Substitutions in a minibinder against a DUF306 domain

The target is a DUF306 domain-containing protein from Paracoccus sphaerophysae.

Target sequence: MPRAMLVPAILMLAACAAQTPVPAGPLPLPPEEVIPAPATGALIEGAAYDVVSIDGQLVPDGFGAGFTIRDGRLEGNDGCNALSGPVVQTERTLRIGPLVGTLMACPALVMDRAAGLARALAEVDGARHGPGATVALTRAGRDRVVVQQQRP

Starting binder: MVIDISDLSKEEKKKLFEVTDWILEELKKVGNDEKERKKLFEAYKQKLPKKMKKYAKQLFEAFYEFYREVFQ

Predicted starting complex, target first:
């Protein structure tokens, strides 16, 4: 005499739905690829810029076209010759005045590209920030010259 | 068109750039007054480096158009 019956409990199905883990991790942000607009204009005072394209045509690496903006003056090189002129910008506009420079002879393709750059610069009326420290210099919203800020 | 300044000395280039800053400021003062603009042109021509005086009309007209686009 003693009774000890243990009844096995059958555990059936939890009533809770399987929880799908929410992806843990930060959403990707495009952090350093976007340059905030400067307070007075797209081109930064004293910064150096390389020319990346002219009217949609990529400029070869090492072509040497570029410029600095300082104290209302553009100074630089068109890939062959020195280039300088007055520049005025606001938050939304960019104007480059009459250009002066040197007149050294270079190969015809280099001279044609340099002439295209000078013409495009003279015609721009605005600027827009782009990715990777680029700035598009525009005429009536159409890109004429794309420049990239050189790293400090 | 890019105006050739290869023949300018360092001092002449400095003078050219100073005269350039000066003409842009003076154009703001005279605006579209034709009589004052003609007087300004003669003063501009006198201030230019000697080697640049042959470009005086071309440059003045370009700076007047630049002024109109920027400050009007």
């Amino acid at each position: 005499m003693p009774r000890a019956m243990l009844v096995p409990a059958i555990l059936m199905l939890a009533a809770c739905a399987a929880q799908t883990p929410v992806p843990a991790g930060p959403l990707p942000l495009p952090p350093e690829e976007v340059i905030p607009a400067p307070a007075t204009g797209a081109l930064i005072e004293g910064a150096a810029y390389d020319v990346v394209s002219i009217d949609g045509q990529l400029v070869p690496d090492g072509f040497g076209a570029g410029f600095t903006i300082r104290d209302g003056r553009l100074e630089g090189n068109d890939g062959c010759n020195a280039l300088s002129g007055p520049v005025v910008q606001t938050e939304r506009t960019l104007r480059i005045g009459p250009l002066v420079g040197t007149l050294m002879a270079c190969p015809a393709l280099v001279m044609d590209r340099a002439a295209g750059l000078a013409r495009a610069l003279a015609e721009v009326d605005g600027a827009r920030h782009g990715p990777g420290a680029t700035v598009a210099l525009t005429r009536a919203g159409r890109d004429r010259v794309v420049v990239q800020q050189q790293r400090p | 068109m890019v105006i050739d300044i290869s023949d300018l000395s360092k001092e002449e280039k400095k003078k050219l750039f100073e005269v350039t800053d000066w003409i842009l400021e003076e154009l703001k003062k005279v605006g579209n007054d034709e009589k004052e603009r003609k007087k300004l042109f003669e003063a501009y021509k006198q201030k230019l480096p000697k080697k640049m005086k042959k470009y005086a009309k071309q440059l003045f007209e370009a700076f007047y158009e630049f002024y109109r686009e920027v400050f009007q």

All structures and binding effects here are model predictions, and experiments might show something different.

Trial 1 makes two substitutions, I3V and I5L. With both in place, the binder is predicted to fall far short of the running best, for now the starting design. Originally, the backbones of these loop residues hydrogen-bond to the target backbone, I3 with L99 and G101 and I5 with G101, while I5 also rests against target V100. The variant has no reliable modelled pose, so contacts cannot explain the loss.

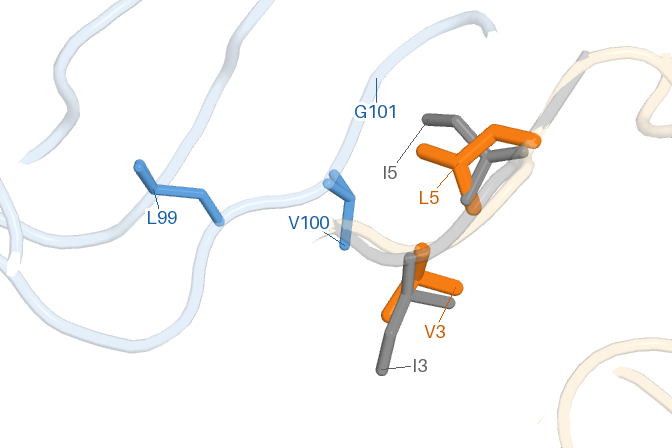
I3V and I5L overlaid on the earlier pose, with old side chains gray, new ones orange, and target L99, V100 and G101 blue. These views use one predicted model apiece and draw its polar contacts as dashes; the text follows the consensus of the predictions, so the two can differ.

In trial 2, F17Y is predicted to leave binding about unchanged. F17, in the binder's first helix, lies against target R73 and S84. Tyrosine keeps the aromatic ring and the R73 contact, and its hydroxyl seems to add nothing useful. F17 stays.

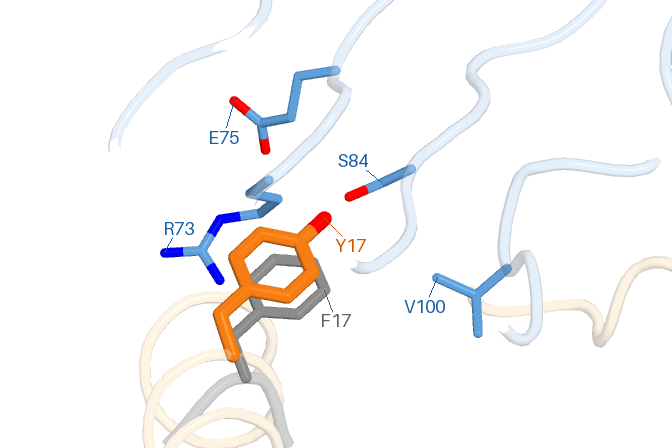
F17Y beside target R73, E75, S84 and V100.

When trial 3 introduces L59M and F66Y, the binder's hold is expected to loosen greatly. Both sit in the third helix. F66 lies across target P86, V88, R95, I96 and G97, and tyrosine trades the V88 packing for a hydrogen bond to that residue's backbone. M59 loses a faint contact with target P98. A hydroxyl may suit this largely nonpolar patch poorly, but either substitution could be responsible.

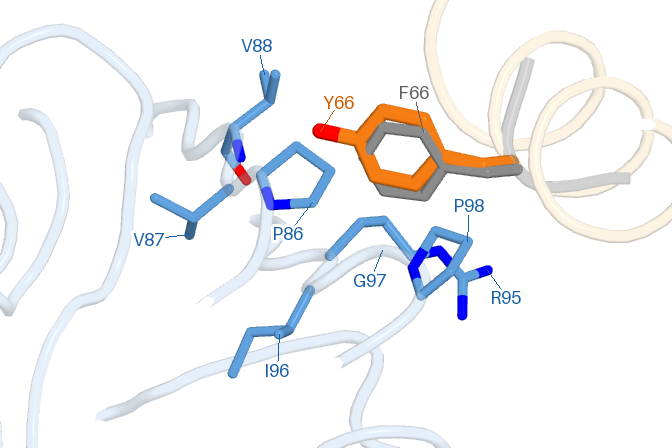
F66Y with target P86, V88, R95, I96 and G97.

With D21E and F66Q in place, the binder of trial 4 is predicted to badly underperform the running best. D21, in the first helix, only grazes target R73, whereas F66 covers a broad surface. Giving up that ring for a flexible, polar side chain is the likelier cause, though there is no trustworthy pose to check.

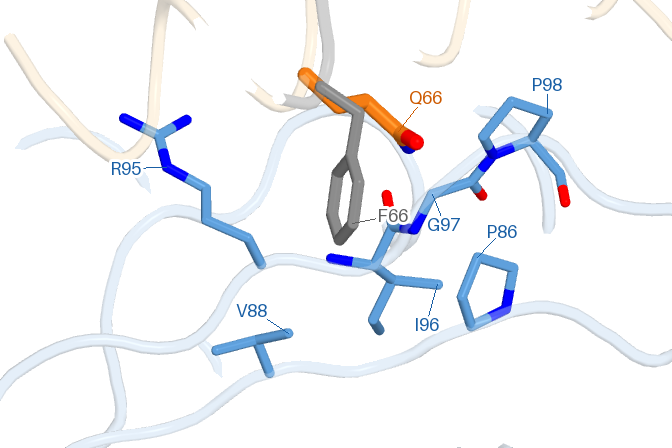
F66Q overlaid on the earlier pose, near target P86, V88 and R95 to P98.

Trial 5 pairs D4S with D21S, and the computation predicts much weaker binding. Binder D4 ordinarily leans on target L103, and D21 lies near the positive target R73. Serine shortens both side chains and removes their negative charge, but the variant cannot be placed with confidence, so the reason stays open.

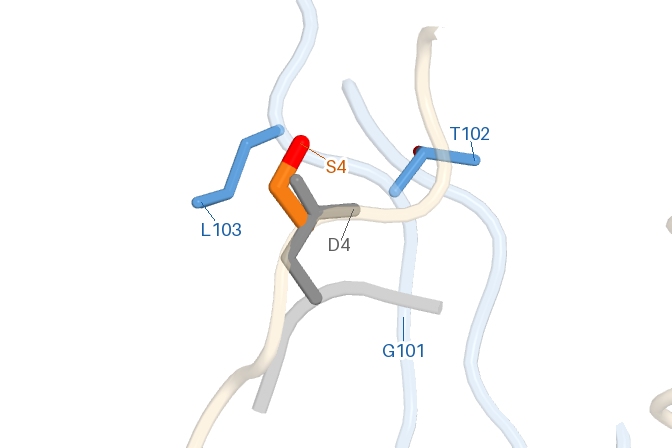
D4S beside target G101, T102 and L103.

Given I3R and V70L in trial 6, the modelled grip loosens sharply. The binder shifts: R3 lacks the backbone bonds to target L99 and G101, and binder V2 leaves target L83, L99 and V100. In the third helix, L70 keeps the valine's contact with target V88 but not with R95. New contacts from the first helix apparently cannot make up for the displaced loop.

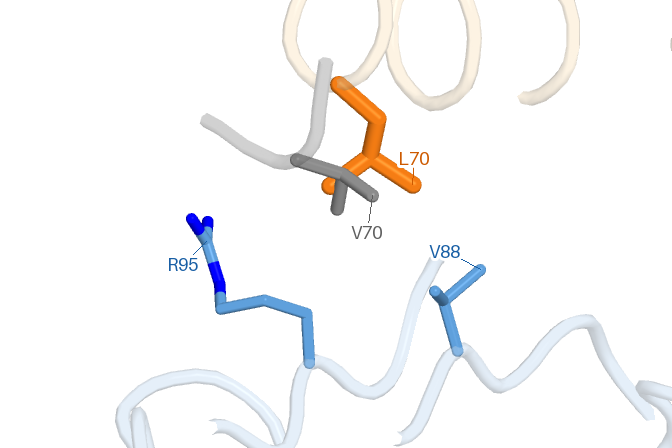
V70L beside target V88 and R95.

With V2S alone, in trial 7, the binder is predicted to trail the running best by a wide margin. V2 nestles among target L83, L99 and V100, while serine finds no lasting contact, and neighbouring I3 loses its backbone bond to target L99. This suggests that a nonpolar side chain here both covers a greasy patch and holds the loop in position for backbone pairing.

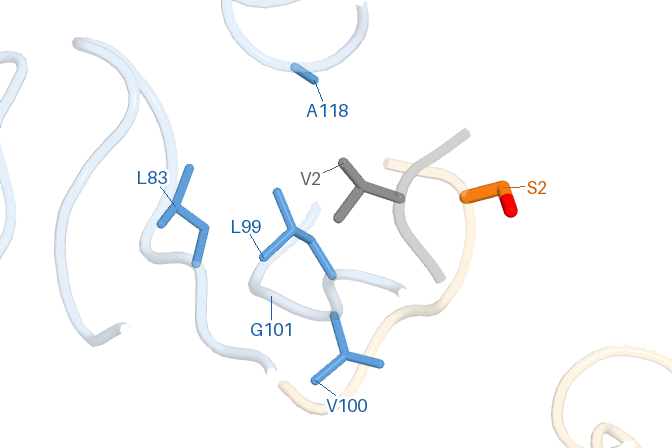
V2S among target L83, L99, V100, G101 and A118.

In trial 8, F63Y is computed to make little difference to binding. Either ring, projecting from the third helix, lies against target P86 and P98. Aromatic faces pack well on proline rings, and the added hydroxyl seems to be tolerated. The running best keeps F63.

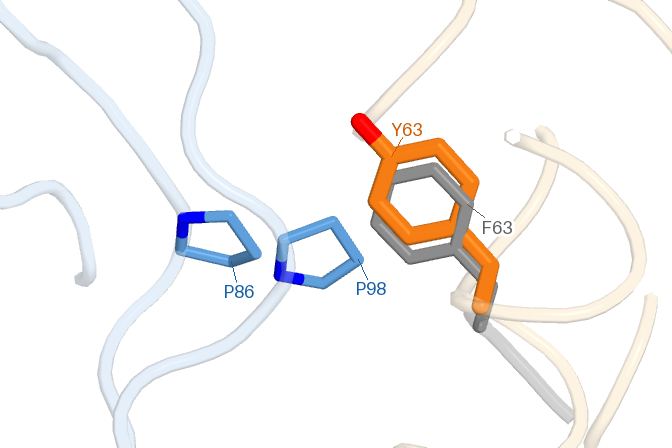
F63Y with target P86 and P98.

Once T20G and F71I are present, in trial 9, the predicted hold slackens greatly. Neither residue at position 20 touches the target steadily, and I71 loses only a glancing contact with target V88. However, binder L24 and F63 both come away from target P86. Glycine may destabilize the first helix, or losing the ring may disturb the third.

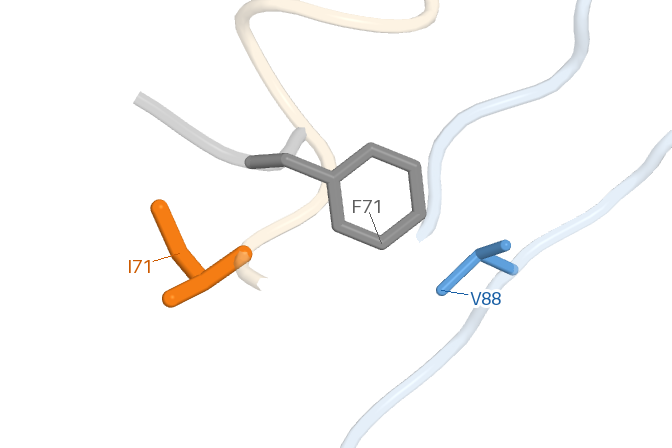
F71I beside target V88.

Carrying V2T and L24N, the binder of trial 10 is predicted to do far worse than the running best. N24, in the first helix, still touches target P86, but T2 abandons the target's L83, L99 and V100 patch for L103. Binder I3 again loses its bond to target L99. Threonine is shaped much like valine, so the resemblance to V2S points toward polarity, although L24N may contribute.

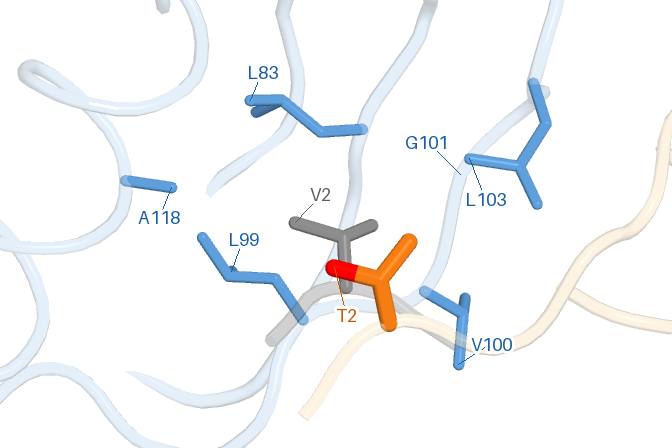
V2T with target L83, L99, V100 and L103.

In trial 11, K13R is predicted to strengthen binding. The lysine, in the first helix, has no stable contact with the target, while arginine just brushes target T102. Its longer reach and broad guanidinium group may help, but so light a touch does not fully explain the gain. K13R is carried forward in the new running best.

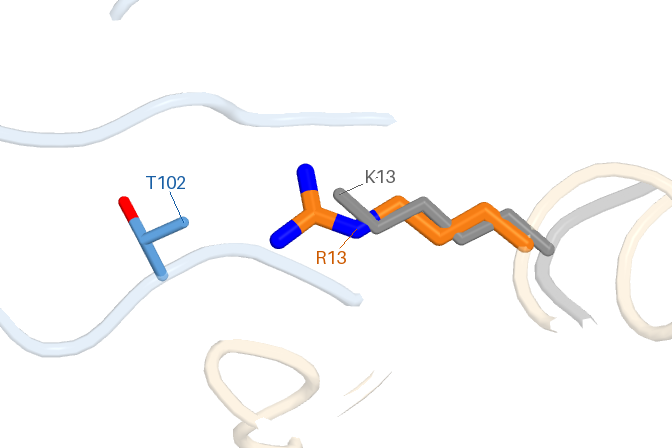
K13R near target T102.

When trial 12 adds I5T and E69K, the hold is expected to loosen. T5 keeps the backbone pairing with target G101 and adds a hydrogen bond there, but packs only against target V100. In the third helix, E69 forms a salt bridge with target R95, and lysine puts a positive charge beside that arginine instead. Repulsion and reduced nonpolar packing are both plausible costs.

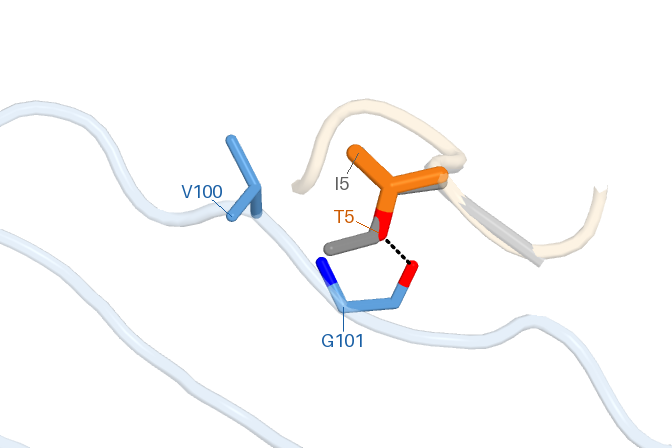
I5T beside target V100 and G101.

With D4I in place, the binder of trial 13 is predicted to fall well behind the running best. Isoleucine retains the contact with target L103 and adds one with T102, so the contacts do not explain this large loss. Perhaps aspartate favors the loop's bound shape or suits a partly exposed position. More contact does not guarantee a better design.

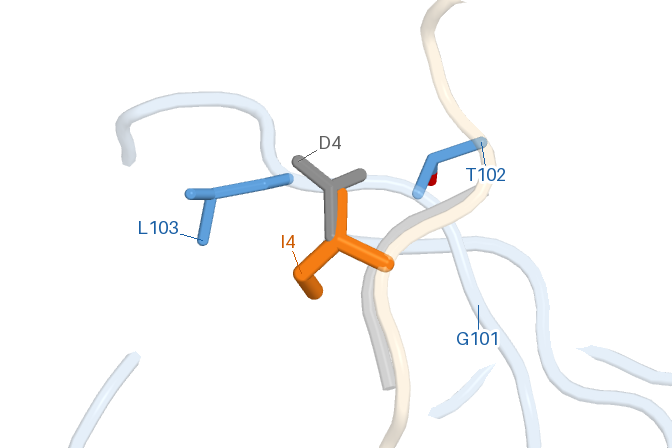
D4I beside target G101, T102 and L103.

In trial 14, I5L and E69Q are computed to weaken binding severely. L5 touches target G101 and T102 but lacks the backbone bond, and Q69 loses the salt bridge to target R95. The binder moves, pulling V2 off its patch. Isoleucine branches closer to the backbone than leucine and may better support an extended loop, though the effect of E69Q cannot be separated.

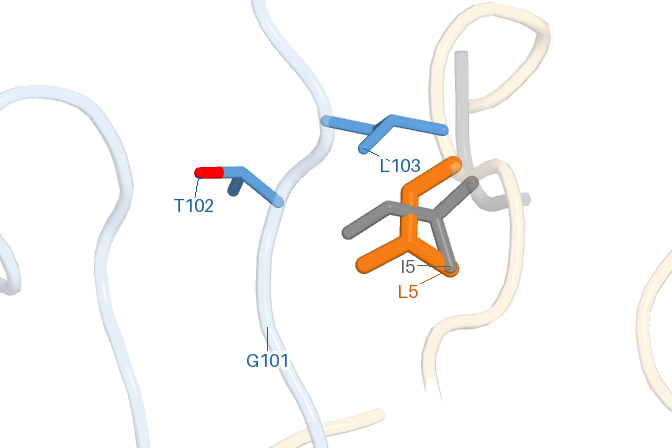
I5L in overlaid binders, with target G101, T102 and L103.

Given I5V and S6N in trial 15, the modelled grip becomes much looser. V5 has no steady contact, and N6 only skims target L103 and M104, where serine hydrogen-bonds to the L103 backbone. Again the binder shifts and V2 is dislodged. Valine branches as isoleucine does, so length may also matter at position 5, unless losing the serine is the main cost.

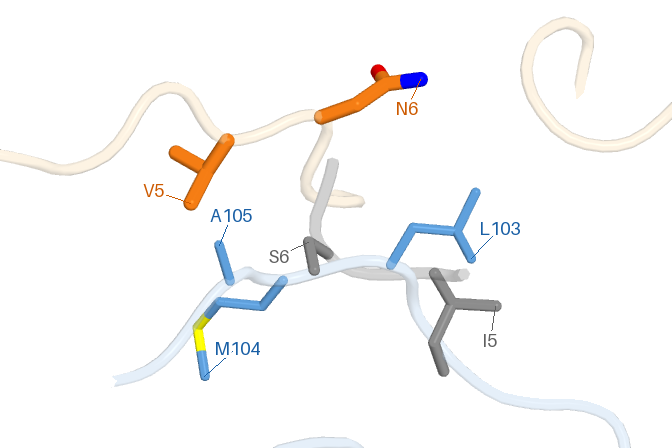
I5V and S6N in overlaid binders, with target L103, M104 and A105.

With I3V alone, in trial 16, the binder is predicted to roughly match the running best. Valine preserves the bonds to target L99 and G101, as fits a position that works through its backbone. In hindsight, I5L looks the likelier source of the loss in trial 1, although that design lacks K13R. I3 is retained.

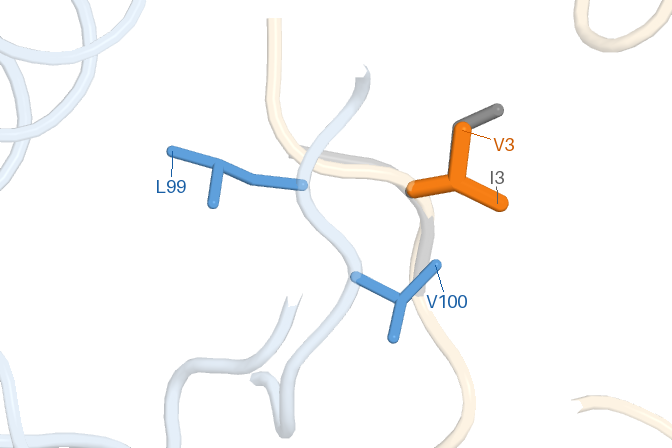
I3V in overlaid binders, with target L99 and V100.

Trial 17 combines D4L and F66W, which are predicted to weaken binding greatly. Both touch more of the target, L4 adding G101 and T102, and W66 adding V87. Yet the loop rearranges, with binder V2 losing target L83 and V100, and binder I5 losing target G101. The D4I result casts suspicion on leucine, but tryptophan's bulk may also interfere.

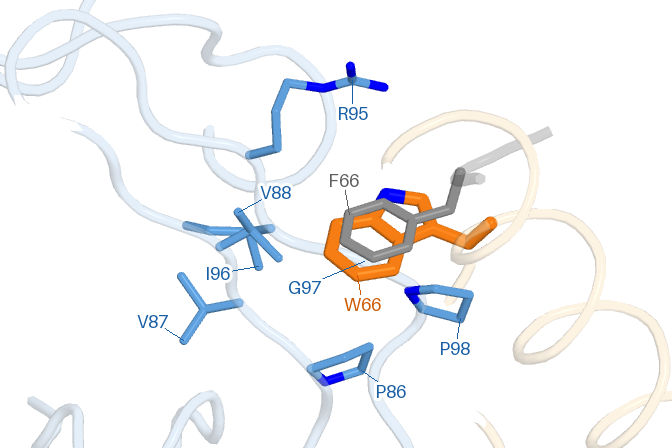
F66W with target P86 to V88 and R95 to P98.

Provided V30I and F63Y are both present, as in trial 18, the hold is expected to tighten. Y63 stays against target P86 and P98, and position 30, in the first helix, has no steady target contact before or after. Binder S6 now packs against target T102 and binder T20 hydrogen-bonds to target R73, while binder L24 leaves P86. Since F63Y alone is neutral in trial 8, V30I or the combination may adjust how the helices sit. Both substitutions join the running best.

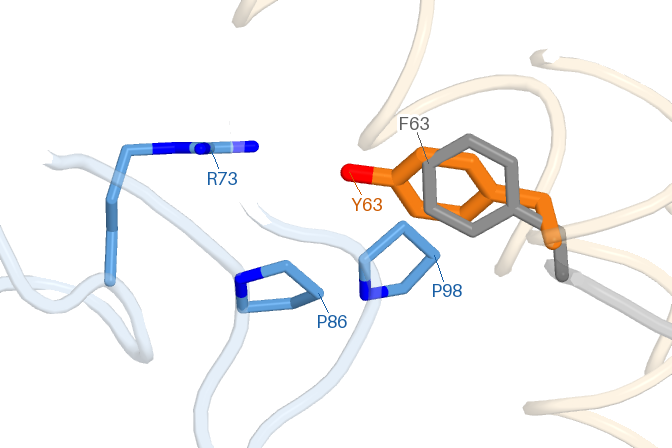
F63Y with target R73, P86 and P98.

With M1D and I23L, the binder of trial 19 is predicted to underperform the running best. Position 1 grazes target L99 either way, and position 23 makes no consistent contact. Binder T20 loses its bond to target R73 and binder L24 returns to target P86, suggesting that the first helix settles back. Neither substitution is kept.

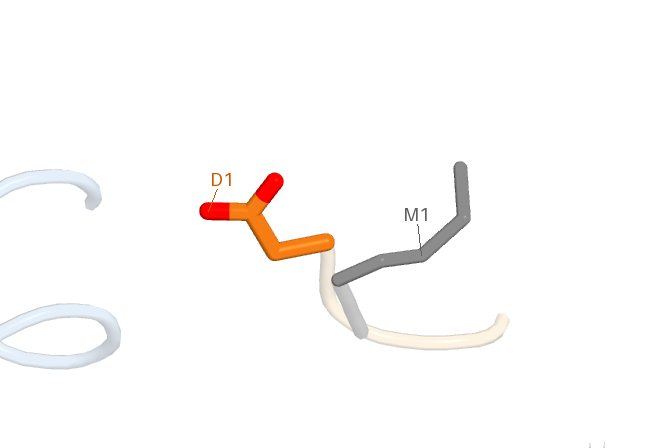
M1D, with no target residue close enough to be drawn.

The best design overall is that of trial 18, which carries K13R, V30I and F63Y and is predicted to bind far better than the starting design.

Final binder: MVIDISDLSKEERKKLFEVTDWILEELKKIGNDEKERKKLFEAYKQKLPKKMKKYAKQLFEAYYEFYREVFQ

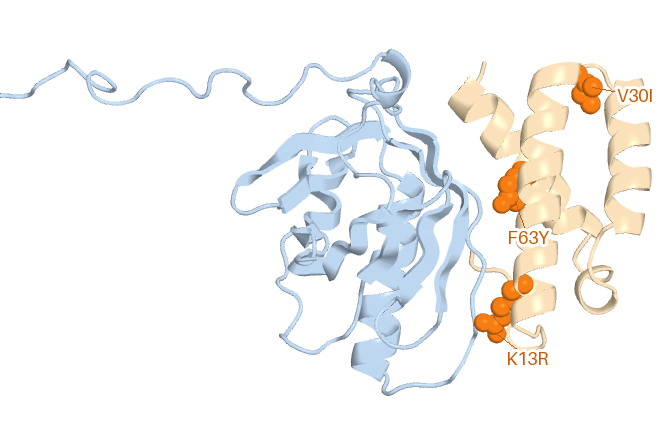
The final complex, with the target pale blue, the binder pale orange, and the K13R, V30I and F63Y side chains as orange spheres.

Against this target, the predictions favor a binder whose N-terminal loop pairs with the backbone of target L99 and G101. That loop does best with nonpolar valine at position 2, against target L83, L99 and V100, followed by isoleucine or valine at 3, aspartate at 4, isoleucine at 5 and serine at 6. In the third helix, they favor phenylalanine at 66 across the target surface around P86 and I96, an aromatic ring at 63 against the target's prolines, and V70 and F71 against target V88. In the first helix, they favor an aromatic ring at 17, with T20 and D21 as polar partners for target R73, plus arginine at 13 and, in company with Y63, isoleucine at 30.

The clearest things to avoid are a polar side chain at binder position 2 and a bulky nonpolar one at 4. On the weaker evidence of paired substitutions, the predictions also disfavor replacing I5 or F66, or placing arginine at 3, glycine at 20 or a positive charge beside target R95. Extra contacts elsewhere never make up for unseating the loop in these trials.